# Minibinder replacements against a dienelactone hydrolase domain-containing protein

Target, a dienelactone hydrolase domain-containing protein: MASVQKVDFLSKGIKVVGDLFLPAGYSPNAKYPAVIIAHPMTGVKEQAPLVYAKVLAPAGFICLTFDAAYQGESEGQPRYLEDPAQRSEDVRSGVTYLSLRKDVDPERIGAIGVCASGGYVPFAAQTDHRIKAVATQSIKAANEARITEAIGQPAPVNPALPPTIEDIPPEYPPIVKELAEYYKTPRGHQDRAPGLFATRSADLLANFDAYAFNYLIAPRPLLMIAGADAGTKFYSEDAIKAAKEPKELFIIKGRDHAALYDNATESGPKLLDFFKKNL

Starting binder: ETRRERFLRMMEKAAAAAREYLEHGSRAEAEKLDPMEKHLYDFSVGMMRVLGDLSAERPMELYEMIVAMV

Structure prediction before any mutation:
Amino acid sequence: MASVQKVDFLSKGIKVVGDLFLPAGYSPNAKYPAVIIAHPMTGVKEQAPLVYAKVLAPAGFICLTFDAAYQGESEGQPRYLEDPAQRSEDVRSGVTYLSLRKDVDPERIGAIGVCASGGYVPFAAQTDHRIKAVATQSIKAANEARITEAIGQPAPVNPALPPTIEDIPPEYPPIVKELAEYYKTPRGHQDRAPGLFATRSADLLANFDAYAFNYLIAPRPLLMIAGADAGTKFYSEDAIKAAKEPKELFIIKGRDHAALYDNATESGPKLLDFFKKNL
Amino acid sequence: ETRRERFLRMMEKAAAAAREYLEHGSRAEAEKLDPMEKHLYDFSVGMMRVLGDLSAERPMELYEMIVAMV
Repeated sequence: MASVQKVDFLSKGIKVVGDLFLPAGYSPNAKYPAVIIAHPMTGVKEQAPLVYAKVLAPAGFICLTFDAAYQGESEGQPRYLEDPAQRSEDVRSGVTYLSLRKDVDPERIGAIGVCASGGYVPFAAQTDHRIKAVATQSIKAANEARITEAIGQPAPVNPALPPTIEDIPPEYPPIVKELAEYYKTPRGHQDRAPGLFATRSADLLANFDAYAFNYLIAPRPLLMIAGADAGTKFYSEDAIKAAKEPKELFIIKGRDHAALYDNATESGPKLLDFFKKNL
Repeated sequence: ETRRERFLRMMEKAAAAAREYLEHGSRAEAEKLDPMEKHLYDFSVGMMRVLGDLSAERPMELYEMIVAMV
């Protein structure tokens, strides 16, 4: 069984806190392939990243999960800021951390991005060739719309989801209830992930285009996983069009957007096969 | 009428209350909102302050974008 160590590293001067999962049969004198796993907006390392670290680490991968800057146990002010540039740098800095470890083979590092990080991970990999294999699940791509300047000091934070699950009107986007059922119940709840974002995040997100240069990942392999019933599936379909071979879009029948956050029945084996073949 | 069109009407109600607050300093319309409408109102106030666009279309587009990233 794999063991877990708390670790940290600097990302543009911000202390990022992570969990390092050591593989079964770990020897400190061996060199292992490694996978960094990045969480959704408003998430933390104990949610979706933990699920996939528990799939990969027993199979011989060192896995790094982390709280992004401004989130969870990681430093950075203001809290809950979603800054795509910083989130992408957190991935690059985590790769630096892994590459400098004596027990990691720096030529065998891959990355997984969940939801928002399904933009940040490919974005980092487009120029950071130390990431040798790229996978995403349940992604949202950058917005094509442009937003005008702010007109004053924003409120400090906004909740991302409504206050209760039971009263969500059917007019709301269906993903809202899916996410609330994950984040606001024992299924996914974490005290350090209160479902807040700094209001200024909206400006930063509106100006971010994750996939304009997605073709730069090639010839490194790209795997994008989406649920067939996910309202966000078309973002993966569009993002994969921007990439070049080798690439794969893997659609899982019967899964919505949030299902892949904690149900690895189909995605786990797919990710495991992908990284075994390519790392 | 589609679900999204009905959602836009909900957002328009919340955005109108947000505009009343931002332009005139009155919370009278906001205080009539139920908790789900209040959620959209709080979001609209934040987005209108950050982005300077007082239309209903921008808050709805940003709401859809943000929940898709969570």

All structures and outcomes here are computed predictions, untested by experiment.

## Arg3 to Tyr, Phe43 to Tyr

The first baseline is the starting binder. Its Arg3, in helix 1, hydrogen-bonds to the target's Glu171 backbone and touches Tyr172 and Pro174; its Phe43, in helix 2, meets target Phe197. Consider tyrosine at both positions, which is predicted to worsen binding greatly. Tyr43 keeps its partner, but Tyr3 reaches only target Pro173 and Pro174. The lost hydrogen bond may contribute. The baseline stays.

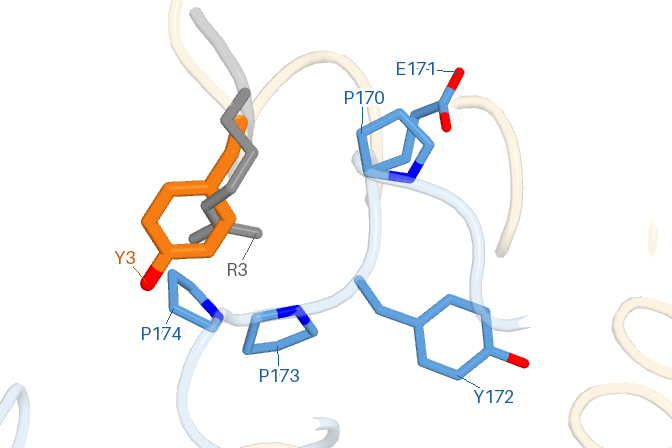
Arg3 to Tyr beside target Glu171 to Pro174, with the old side chain gray, the new one orange and the target blue. Each close-up shows one of several predicted models, with close polar atoms joined by dashes; the description keeps to bonds found in a majority of the models.

## Met36 to Gly

Binder Met36, in helix 2, lies against target Pro162 to Thr164, Asp167 to Pro169 and Tyr172. Put simply, glycine here is expected to make the binder stick more tightly. The backbone hydrogen bond to target Tyr172 survives, while binder Pro35 now meets target Asp167 and binder Tyr63 bonds to the target's Ala160 backbone. Methionine may have been crowding this loop. The mutant becomes the baseline.

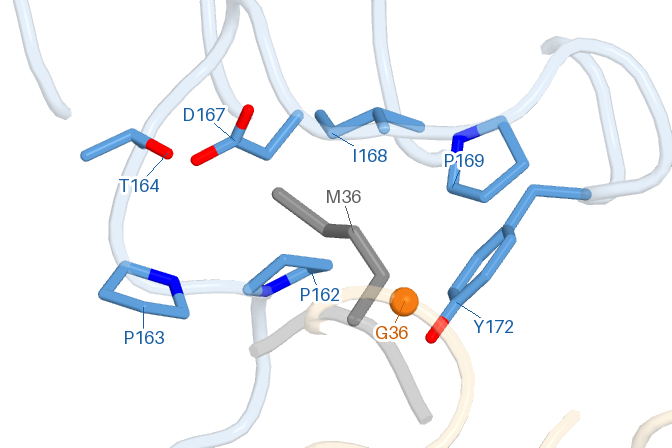
Met36 to Gly near target Pro162, Asp167 and Tyr172.

## Met10 to Lys, Met65 to His

Binder Met10, in helix 1, touches target Pro169 and Glu171, and binder Met65, in helix 3, touches target Leu205. The predicted verdict on this pair is a badly impaired binder. Lys10 gains a salt bridge to target Glu171, but His65 leaves Leu205 for Lys140. The new charge pairing may not repay the lost nonpolar packing. Neither replacement is kept.

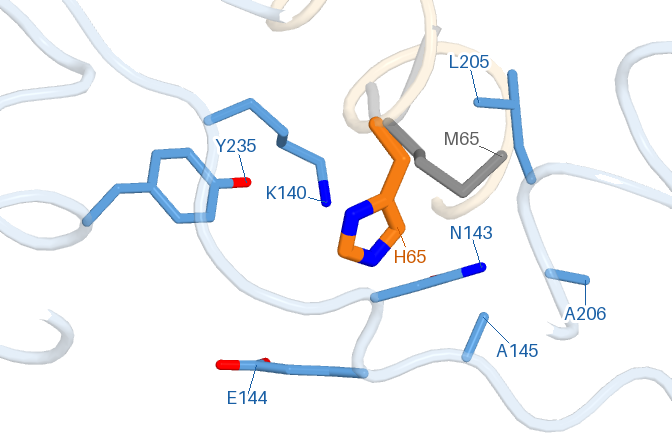
Met65 to His near target Lys140 and Leu205.

## His39 to Arg, Asp42 to Ser

In helix 2, binder His39 rests on target Pro159, Leu161, Pro162 and Tyr172, and the backbone of binder Asp42 bonds to target Asn158. Arginine and serine in their places likely give a far poorer binder than the baseline. Arg39 touches only target Pro162 and Pro163, and Ser42 has no lasting contact. A flexible, charged chain probably suits this nonpolar patch less than a ring. Both are dropped.

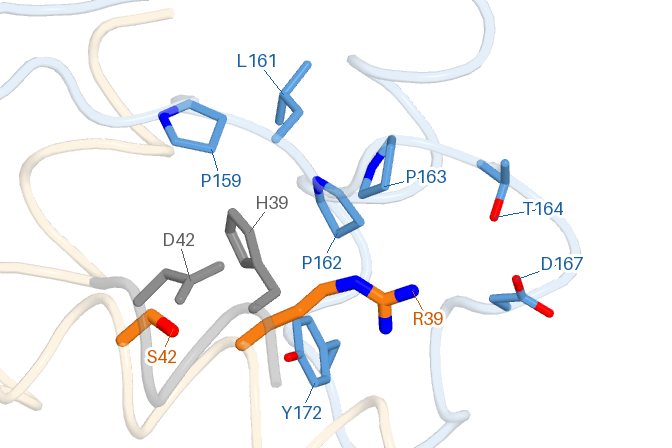
His39 to Arg and Asp42 to Ser near target Pro159, Leu161, Pro162 and Tyr172.

## Met47 to Phe

Binder Met47, in helix 2, contacts target Phe197 and Ala202. Next to the baseline, the phenylalanine mutant is predicted to bind worse. The ring keeps both partners and adds target Thr199, while binder Tyr63 loses its bond to target Ala160. The contacts offer no clear explanation, and the baseline holds.

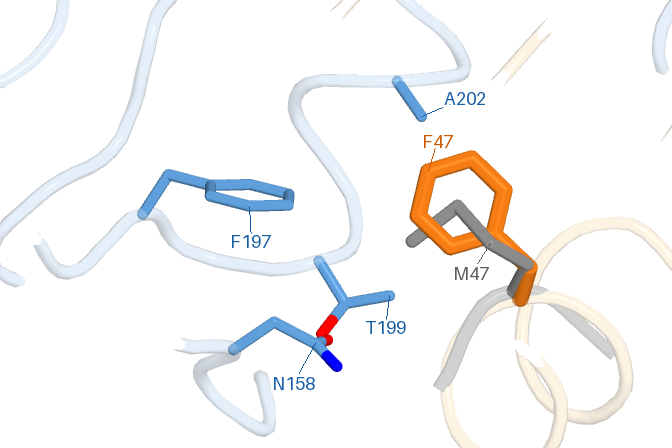
Met47 to Phe beside target Phe197, Thr199 and Ala202.

## Leu40 to Trp

Binder Leu40, in helix 2, leans on target Tyr172. Consider tryptophan here, which is predicted to worsen binding severely. The mutant cannot be placed reliably on the target, so its contacts are unknown. The large ring may simply not fit. Leu40 stays.

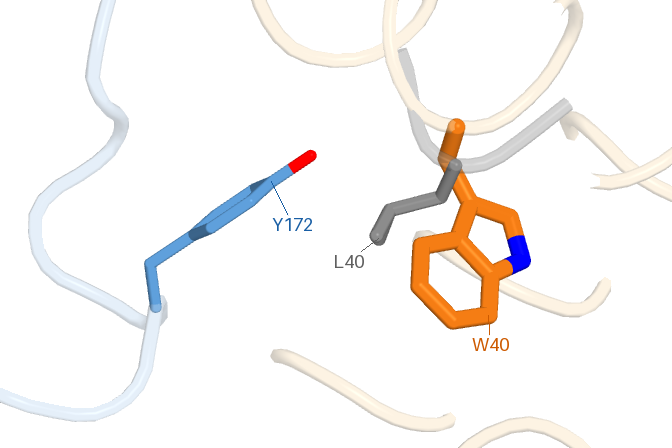
Leu40 to Trp with target Tyr172.

## Phe7 to Arg, Leu40 to Phe

Binder Phe7, in helix 1, covers target Glu171, Tyr172 and Pro173, and binder Leu40 also meets that tyrosine. Put simply, this pair is expected to make the binder stick far less tightly. Arg7 bonds to the target's Glu171 backbone, but binder Arg3 loses its own bond there. Arg3 and Arg7 both miss target Tyr172, and Phe40 only grazes it, so poorer packing around that ring is a plausible cause. Neither replacement is kept.

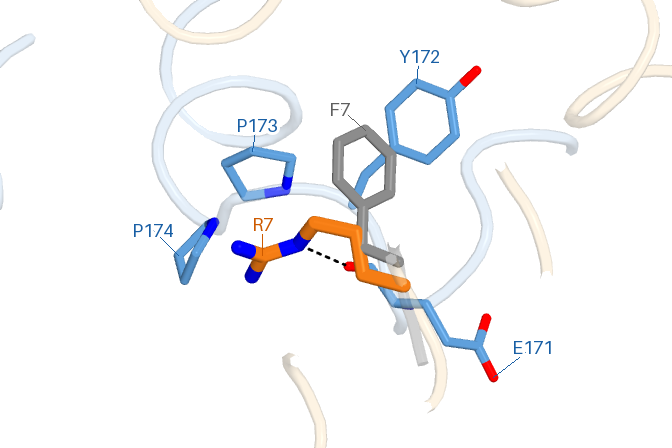
Phe7 to Arg beside target Glu171, Tyr172 and Pro173.

## Met47 to Phe, Pro59 to Leu

Binder Met47 touches target Phe197 and Ala202, while binder Pro59, in helix 3, has no lasting target contact. The predicted verdict on this mutant is an improved binder. Phe47 adds target Asn158 and Thr199, and Leu59 remains off the interface. Since Phe47 alone fares worse, Leu59 makes the difference in this pairing, perhaps because removing a rigid proline lets helix 3 settle differently. Both enter the baseline.

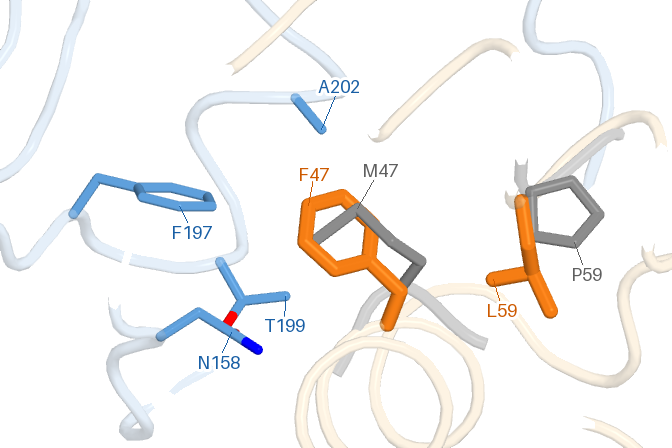
Met47 to Phe and Pro59 to Leu, with target Asn158, Phe197, Thr199 and Ala202.

## Phe43 to Leu, Glu61 to Arg

Binder Phe43 now only brushes target Asn158 and Phe197, and binder Glu61, in helix 3, makes no stable contact. Leucine and arginine here are likely on par with the baseline. Leu43 sits against both of those target residues, and Arg61 forms a salt bridge with target Glu144. Such a bridge may earn little when it competes with water. The baseline is unchanged.

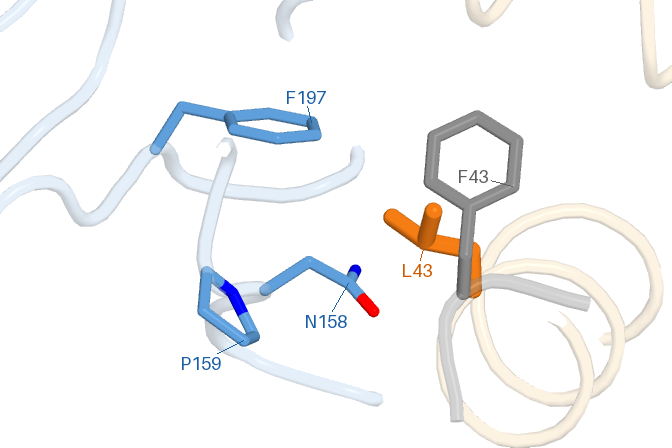
Phe43 to Leu beside target Asn158 and Phe197.

## Gly46 to Ser, Val50 to Ala

In helix 2, binder Gly46 lightly touches target Asn158 and Thr199, and binder Val50 rests on target Pro154 and Thr199. Next to the baseline, this mutant is predicted to bind better. Ser46 hydrogen-bonds to both Asn158 and Thr199, while Ala50 makes only faint contact. A small hydroxyl seems to suit these polar neighbors, though the smaller residue at 50 could also help. Both are carried forward.

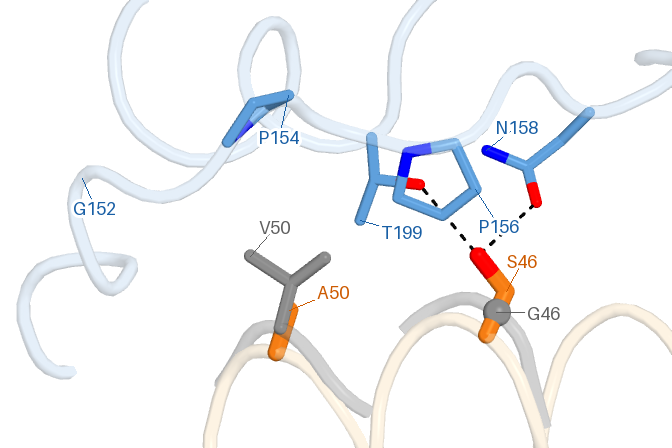
Gly46 to Ser and Val50 to Ala near target Pro154, Asn158 and Thr199.

## His39 to Ser, Leu51 to Glu, Val67 to Ala

Binder His39 covers target Pro159, Leu161, Pro162 and Tyr172 and now bonds to the Ala160 backbone. The binder's loop residue Leu51 meets target Ile147 and Ala150, and its Val67, in helix 3, meets target Val176. Consider these replacements together, which are predicted to worsen binding sharply. Ser39 keeps only Pro162, Glu51 keeps only Ile147, and Ala67 hardly reaches the target. Thinner nonpolar packing probably accounts for the loss. All are dropped.

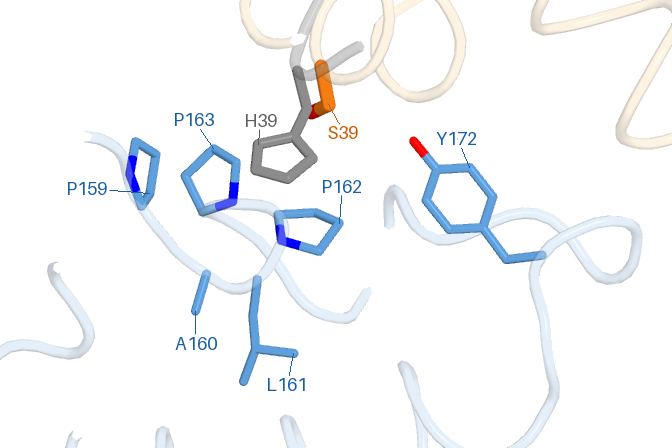
His39 to Ser near target Pro159 to Pro162 and Tyr172.

## His39 to Phe, Leu51 to Asn, Asp53 to Gly

Binder His39 and Leu51 start from those same contacts, and the binder's loop residue Asp53 has no lasting partner. Put simply, this mutant is expected to stick more tightly. Phe39 retains the packing on target Pro159, Leu161, Pro162 and Tyr172 without histidine's hydrogen bond. Asn51 only skims target Glu149, and Gly53 stays clear. A nonpolar ring plausibly suits the proline-rich patch, but the loop replacements may share the credit. All join the baseline.

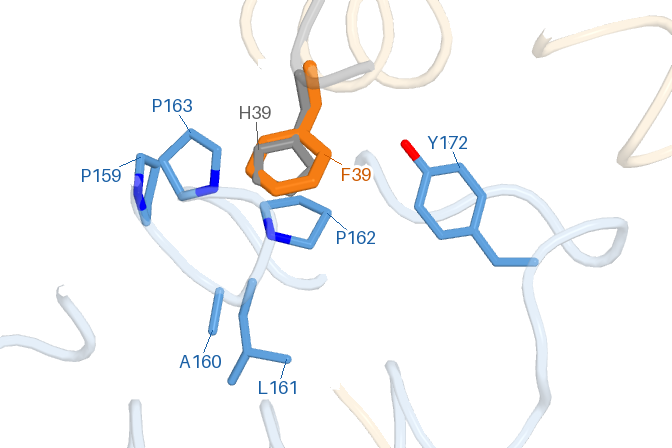
His39 to Phe against target Pro159, Leu161, Pro162 and Tyr172.

## Phe7 to His, Met65 to Asp

Binder Phe7 lies on target Glu171 to Pro173, and binder Met65 now touches target Glu144 and Leu205. The predicted verdict is an impaired binder. His7 keeps the same partners, whereas Asp65 trades its own for a salt bridge with target Lys140. As with His65, leaving Leu205 may be costly, although the more polar ring at 7 could matter too. The baseline stands.

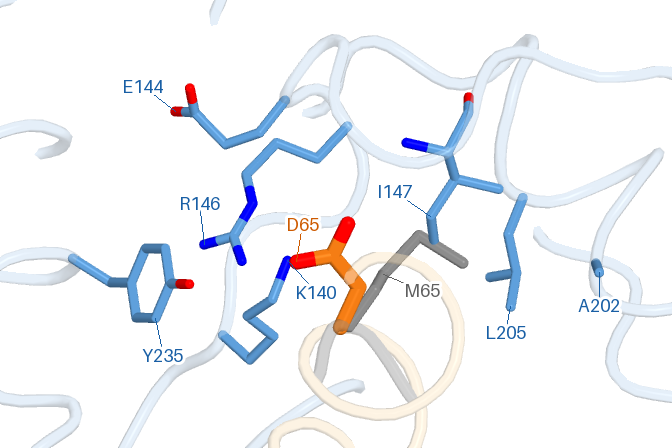
Met65 to Asp near target Lys140, Glu144 and Leu205.

## Phe39 to Arg, Glu61 to Met

Binder Phe39 covers the target's proline-rich patch, and binder Glu61 just reaches target Ile147. Arginine and methionine here likely make a poorer binder than the baseline. Met61 meets target Glu144, while Arg39 keeps Pro159 and Pro162 but again loses Leu161 and Tyr172. This fits a preference for a ring at 39. Neither is retained.

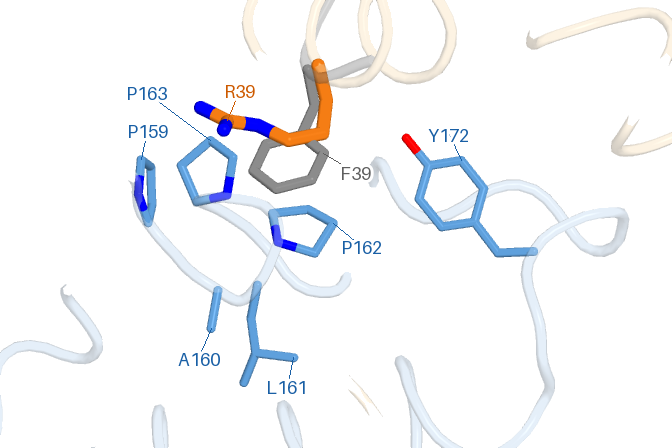
Phe39 to Arg near target Pro159, Leu161, Pro162 and Tyr172.

## Arg3 to Ile, Val67 to Met, Val70 to Trp

Binder Arg3 bonds to the target's Glu171 backbone, and binder Val67 touches target Ile175 and Val176. The binder's terminal Val70 rests on target Leu179 and Tyr183, with backbone hydrogen bonds to Tyr183 and Tyr261. Next to the baseline, this mutant is predicted to bind far worse. Ile3 loses its hydrogen bond, and Met67 exchanges Ile175 for Ala160. Trp70 gains bonds to target Met41 and Thr42 but loses the one to Tyr183. Crowding or the loss of Arg3 may outweigh the added contacts. All are dropped.

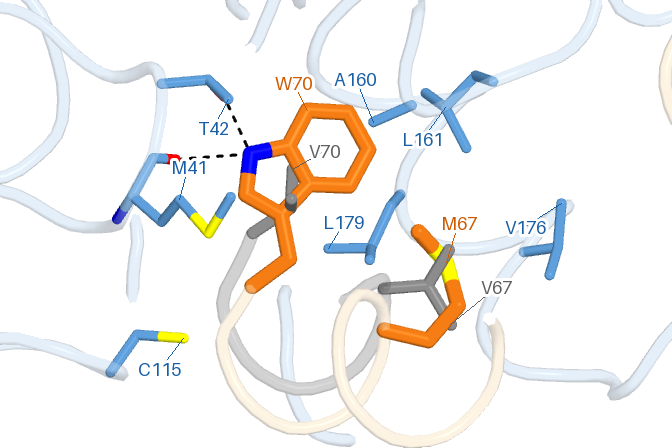
Val67 to Met and Val70 to Trp near target Met41, Thr42, Val176 and Leu179.

## The resulting design

The best design carries Gly36, Phe39, Ser46, Phe47, Ala50, Asn51, Gly53 and Leu59. It is predicted to bind far better than the starting binder, with a confidently modelled interface.

Final binder: ETRRERFLRMMEKAAAAAREYLEHGSRAEAEKLDPGEKFLYDFSVSFMRANGGLSAERLMELYEMIVAMV

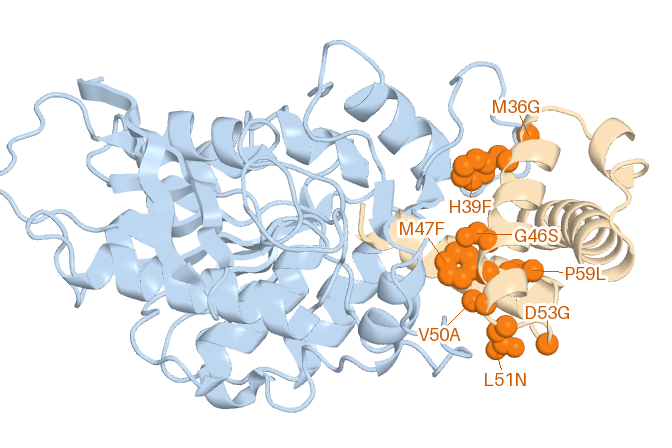
The final complex, target pale blue and binder pale orange, with side chains that differ from the start as orange spheres.

## What the predictions favor

The predictions favor close packing around target Tyr172 and the nearby prolines: binder Arg3 bonding to the Glu171 backbone, phenylalanine at 7 and 39, leucine at 40 and no side chain at 36. Further along helix 2, a small hydroxyl at 46 pairs with target Asn158 and Thr199. Phe47 covers target Phe197 but is favored only alongside Leu59.

At the binder's far end, the favored side chains are nonpolar and modest in size: Met65 on target Leu205, Val67 on Ile175 and Val176, and Val70 on Leu179 and Tyr183. Binder Tyr63, Ile66 and Met69 also carry the interface, though none is varied here.

The predictions argue against large rings at 40, arginine or serine at 39, polar residues at 65, and replacing Arg3 or swapping packing for a salt bridge. Most of these lessons come from combined replacements, so only the results for Gly36, Trp40 and the Phe47 and Leu59 pairing can be pinned to particular positions.